Fitting a nanobody to an acidic, helical face of Lmo2464

The site considered here, on the Lmo2464 protein from Bacilli, poses a problem of mixed chemistry. Its helices place glutamate and aspartate side chains beside hydrophobic ones, so a binder must cover nonpolar surface while compensating nearby charges for any water they lose. All structures and binding effects described here are computed, and none is measured.

The target sequence is: MEKKRTRAEELGITRRKILDTARDLFMEKGYRAVSTREIAKIANITQPALYHHFEDKESLYIEVVRELTQNIQVEMHPIMQTNKAKEEQLHDMLIMLIEEHPTNILLMIHDILNEMKPENQFLLYKLWQKTYLEPFQQFFERLENAGELRNGISAETAARYCLSTISPLFSGKGSFAQKQTTTEQIDELINLMMFGICKKEV

The starting nanobody, of 115 residues, is: EVQLVESGGGLVQAGESLRLSCAASGSISDFRFLGWYRQPPGKQREGVAAIIFGEILYYAESVKGRFAISKANAKNTVYLQMNSLRPEDTAVYYCKVRRRGEQYWGQGTQVTVSS

This is the structural model for those sequences.
């Protein structure tokens, strides 16, 4: 399909390529390890073309995080509103983060806290918290209110444990290192998180 | 690779309706995300509506109650019914599908709503 594009359409396509390329690189390698030269090369554009769209590397990173977190927030919320069983709902939430939006969430919080200018850190941290921590806090709060968490485990502790336990899968590269599919790995981790490792004593 | 072709855009008066179609070159039954985005003049692209995991619906607050997303797996097509259109709905509308992190975009179709 070869439509004649307007200039506005061409700029939008280029901006999209830059954002998608930057997202993949930043979320795989971390902020410090990625250059705008590398982004431009992989997006198959010049550095001046990249700078036409984004003033500097930090501005590009901020926009990547805003877009990614916005998309995840809008997709995560409906998942949490379903009538599915708790294990199935948690599975859908984890597939959303790991497979549909492959992001190293712990690397992201590290970069926000250590690489961003102070004036940008608070906003970006709030986006990270709202996007990645709060949905799991709310999920486990519902379990806590229903009496389904063990004594001594708070919803906040459960949420942080969940994110920490699945962190190796956030890199987006784990599926080729394992015999199991990503879905099978997530189901195994959910089972471990919900039911523990050891047999109960008789 | 999946190709997406949007159609059904055009110029309409405020209060009128349009139905957008997004025809895919292959099966859409295994895509976990089927959705519509729009880019208003001079603004960033924003999400409008989506079908997530084949059944879970999302709508932006600005379009709730006026827009309805649907799909026809047999036709490999995603639809956006847009009712009670407003001038602020003026934008290029894009179809997006995503499967296991791989996303595909259409070329866009212009919707213009005059007052």

Numbering runs sequentially along each chain and follows no antibody scheme. At the start, the binder's CDR2 lies across the target's nonpolar residues, while arginines in CDR1 and CDR3 pair with target E75, E99 and E100. Changes always refer to the binder, and each mutant is built on, and compared with, the best design so far.

Carrying F33N, the binder is predicted to interact far more weakly than the starting design. The ring of F33, in CDR1, rests against target E75. The smaller, polar asparagine yields no reliable pose, so what it does there is unknown.

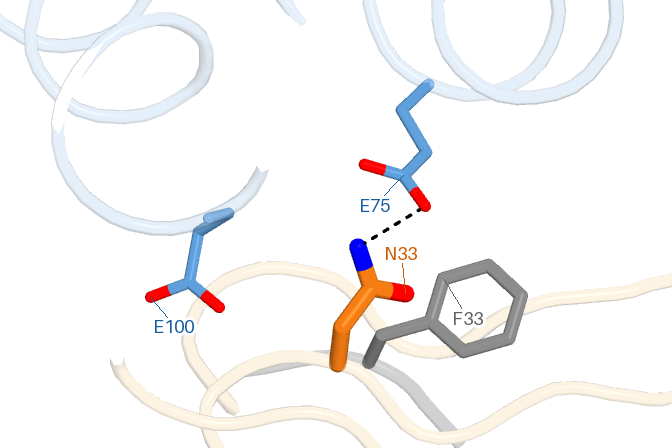
F33N is shown with target E75 and E100, with the old side chain gray, the new one orange and target residues blue. Dashes in these pictures mark polar contacts in a single prediction; some don't hold up in repeat predictions, and the text doesn't count them.

Mutant Y58S/R98T is computed to lower affinity sharply. Y58, in CDR2, covers target V74 and P78, while R98, in CDR3, forms salt bridges with target E75 and E100. Both become short hydroxyl-bearing residues, and no convincing complex emerges. Neither change can be singled out as the cause.

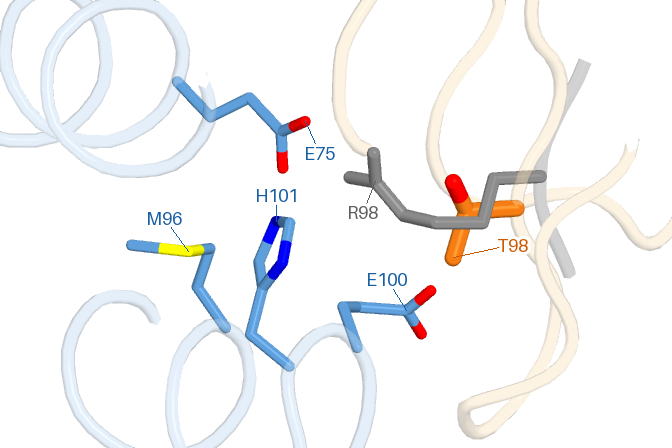
R98T is shown with target E75, M96, E100 and H101.

The model suggests that G101K leaves affinity about where it was. This CDR3 glycine makes a backbone-to-backbone hydrogen bond with target E99. Lysine loses that bond but packs against target P102, and binder I52 gains target P78, which may balance the loss. The starting design is retained.

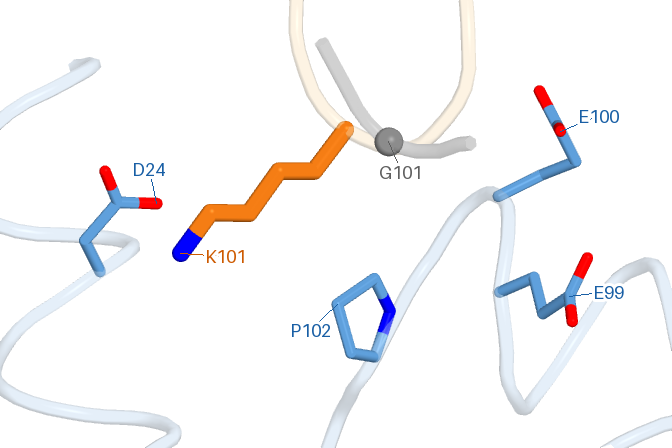
G101K is shown with target D24, E99, E100 and P102.

With R98G/R100N, the predicted interaction is stronger, and this mutant becomes the best design so far. G98 only grazes target E100, giving up both of the arginine's salt bridges. N100 loses a bridge to target E99 but keeps its backbone hydrogen bond to target E100. Meanwhile binder K96 pairs with target E75, and binder I52 settles against target P78 and I79. Removing two long side chains may let the binder seat better, although their separate contributions are unknown.

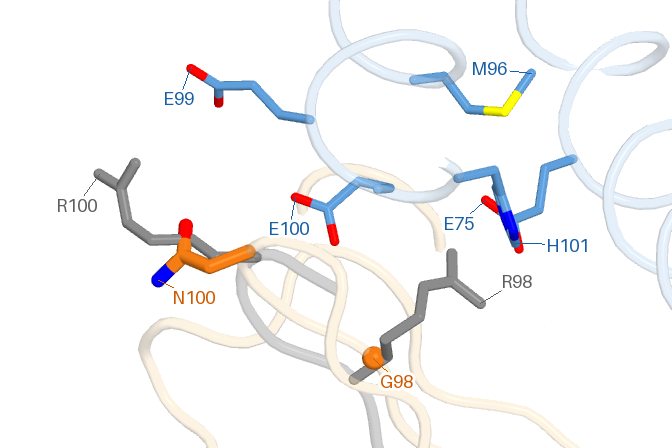
R98G/R100N is shown with target E75, M96, E99, E100 and H101.

Mutant Q103K is predicted to reduce affinity greatly and is set aside. In the best design so far, this CDR3 glutamine hydrogen-bonds to the backbone of target E100. Lysine makes the same bond, so the contacts do not explain the decline.

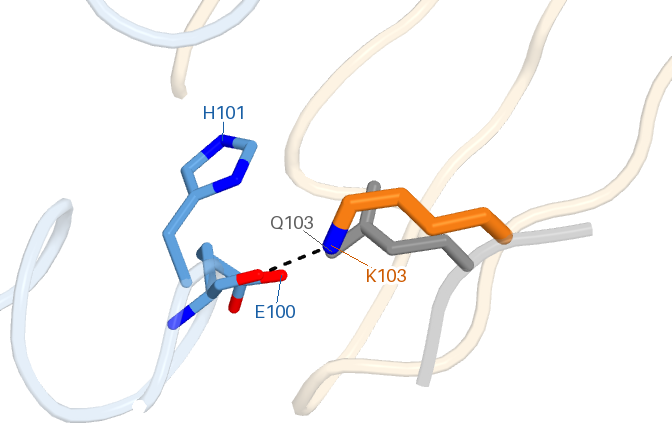
Q103K is shown with target E100 and H101.

According to the model, G101A leaves affinity essentially unchanged. Alanine preserves the backbone bond to target E99, and its methyl group meets target P102. Like lysine earlier, it is tolerated without clear benefit, so glycine stays.

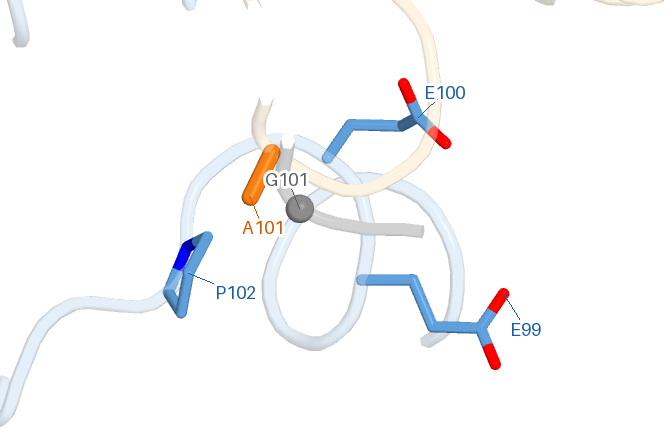
G101A is shown with target E99, E100 and P102.

Carrying R32N/L57M, the binder is expected to bind far more weakly than the best design so far. R32, in CDR1, bridges target E99 and E100, whereas L57, in CDR2, scarcely reaches target P78. No dependable pose is found. Loss of the arginine's charge is the likelier cause, but the pair does not isolate it.

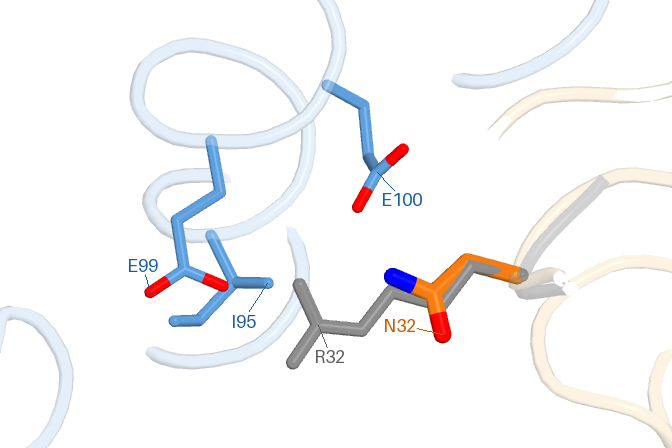
R32N, laid onto the earlier design's pose, is shown with target I95, E99 and E100.

Mutant Q103L brings a large fall in computed affinity. The leucine side chain cannot hydrogen-bond to the backbone of target E100, and it only brushes that residue and target R23. Since lysine keeps the bond and also fares poorly, the position seems to need something more particular to glutamine, perhaps a neutral polar group.

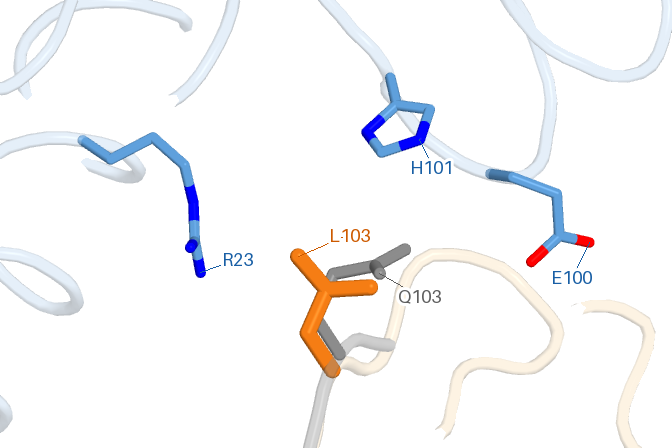
Q103L is shown with target R23, E100 and H101.

The model puts affinity much lower with R32Q. Glutamine is long and polar but cannot replace the salt bridges to target E99 and E100. The binder adopts a different pose, with Q32 just skimming target F122. This single change suggests that the arginine helps fix the binder's orientation.

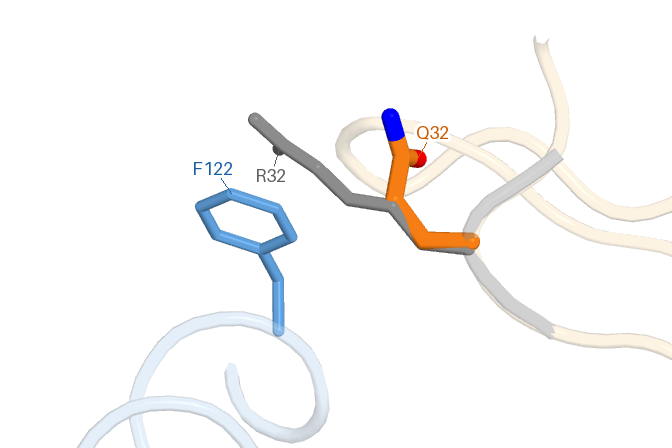
R32Q is shown with target F122, with the old binder laid onto the new pose.

With F33N, now added to R98G/R100N, the predicted interaction is stronger, and the change is carried forward. Where phenylalanine leaned on target E75, asparagine packs against target E100 and hydrogen-bonds to it. Binder Y58, K96 and W105 gain contacts with target H77, N71 and E67, respectively, although R32 loses its bridge to target E99 and I52 leaves target P78. The same change is strongly unfavorable in the starting design. One plausible reading is that removing R98 frees target E100 to accept a new partner.

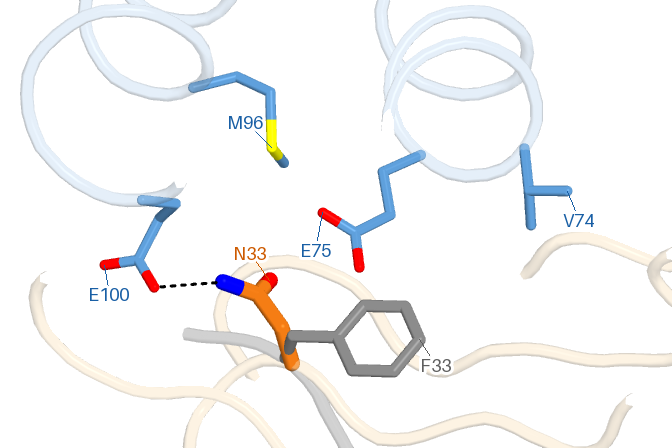
F33N is shown with target V74, E75, M96 and E100.

Mutant I56V/Y58L is predicted to lose much of its affinity and is discarded. In CDR2, I56 lies against target P78 and T82, and Y58 spans target V74, H77 and P78. The replacements are hydrophobic but smaller, and no credible pose results. Reduced coverage around target P78 may be responsible, though the effects cannot be separated.

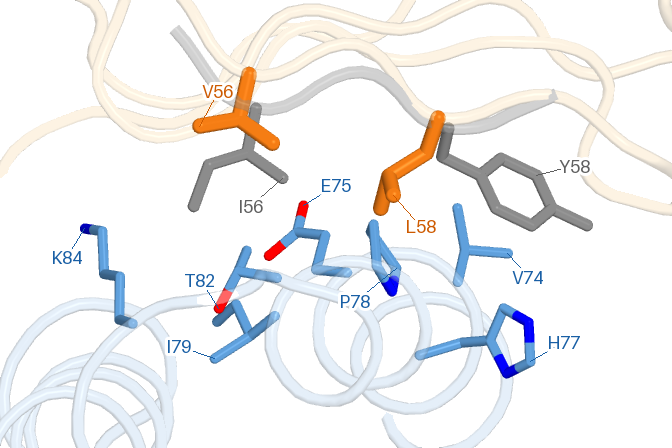
I56V/Y58L, laid onto the earlier design's pose, is shown with target V74, E75, H77, P78, I79, T82 and K84.

The model suggests that F53H leaves affinity far lower than before. F53, also in CDR2, sits among target I79, I95 and M96 and touches target D92. Histidine gives no trustworthy pose, perhaps because its smaller, more polar ring suits this largely hydrophobic patch poorly.

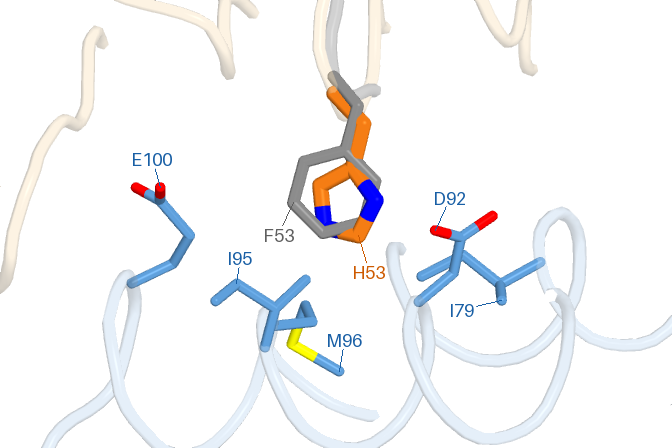
F53H is shown with target I79, D92, I95, M96 and E100.

Carrying I56Y, the binder forms a stronger predicted interaction and becomes the best design so far. Tyrosine keeps the isoleucine's contact with target P78, leaves T82, and extends across target I79 to hydrogen-bond with target K84 and D92. A ring tipped with a hydroxyl appears well suited to this boundary between nonpolar and charged surface. Binder R32 also regains its bridge to target E99, although binder E55 now lies near the like charge of target D92.

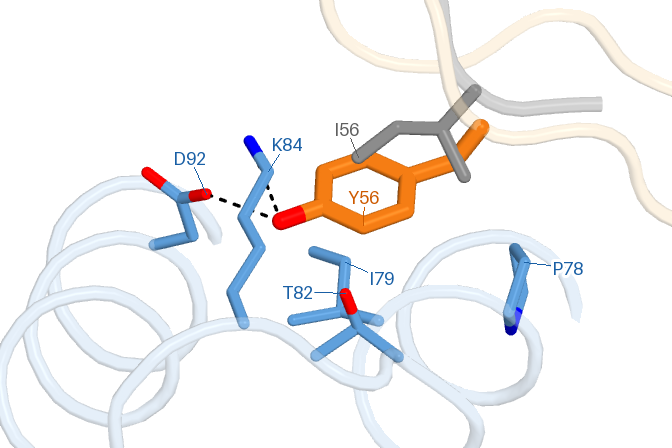
I56Y is shown with target P78, I79, T82, K84 and D92.

Mutant F53N is computed to weaken binding greatly and is not kept. Asparagine hydrogen-bonds to the backbone of target D92 and still touches target M96, but gives up the ring's packing on target I79, I95 and E100. Binder R32 also loses its bridge to target E100. Together with histidine, this implies that polar groups cannot replace hydrophobic bulk here.

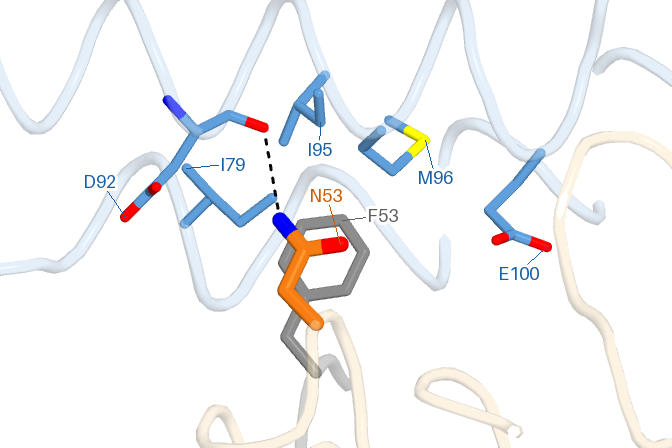
F53N is shown with target I79, D92, I95, M96 and E100.

In the model, L57I leaves affinity about level. Both isomers make only marginal contact with target P78, and a new hydrogen bond from binder framework residue Y37 to target N71 brings no clear gain. Leucine is retained.

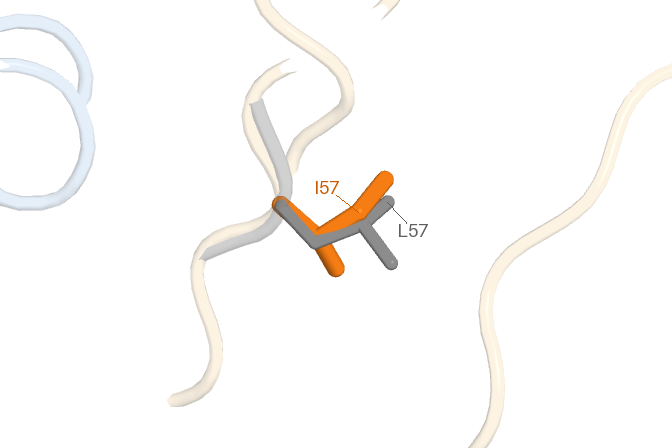
L57I is shown with no target residue close enough to be drawn.

The best design overall carries F33N/I56Y/R98G/R100N. Its interface is modelled with confidence, and it is predicted to bind far better than the starting nanobody.

Its sequence is: EVQLVESGGGLVQAGESLRLSCAASGSISDFRNLGWYRQPPGKQREGVAAIIFGEYLYYAESVKGRFAISKANAKNTVYLQMNSLRPEDTAVYYCKVGRNGEQYWGQGTQVTVSS

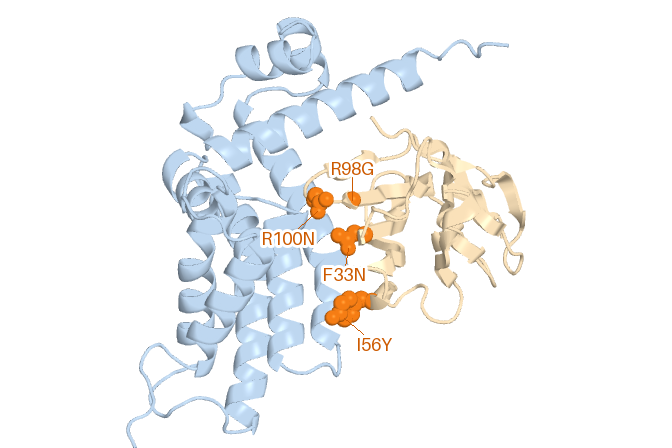
The final complex is shown with the target pale blue, the binder pale orange and side chains that differ from the start as orange spheres.

For this target, the predictions favor an interface carried by CDR2 aromatics and a few well-placed polar groups. They favor phenylalanine at binder position 53 against target I79, I95 and M96, and tyrosine at 56 reaching target K84 and D92. Tyrosine at 58, over target V74 and P78, also appears useful, although it is never changed alone. On the acidic side, they favor arginine at binder position 32, glutamine at 103, and asparagine at 33 once 98 and 100 are glycine and asparagine. Binder positions 57 and 101 tolerate the single changes tried. The predictions argue against polar residues at 53, loss of the charge at 32, replacing Q103 with lysine or leucine, and shrinking 56 and 58 together. Despite the site's acidity, they do not simply reward more positive charge.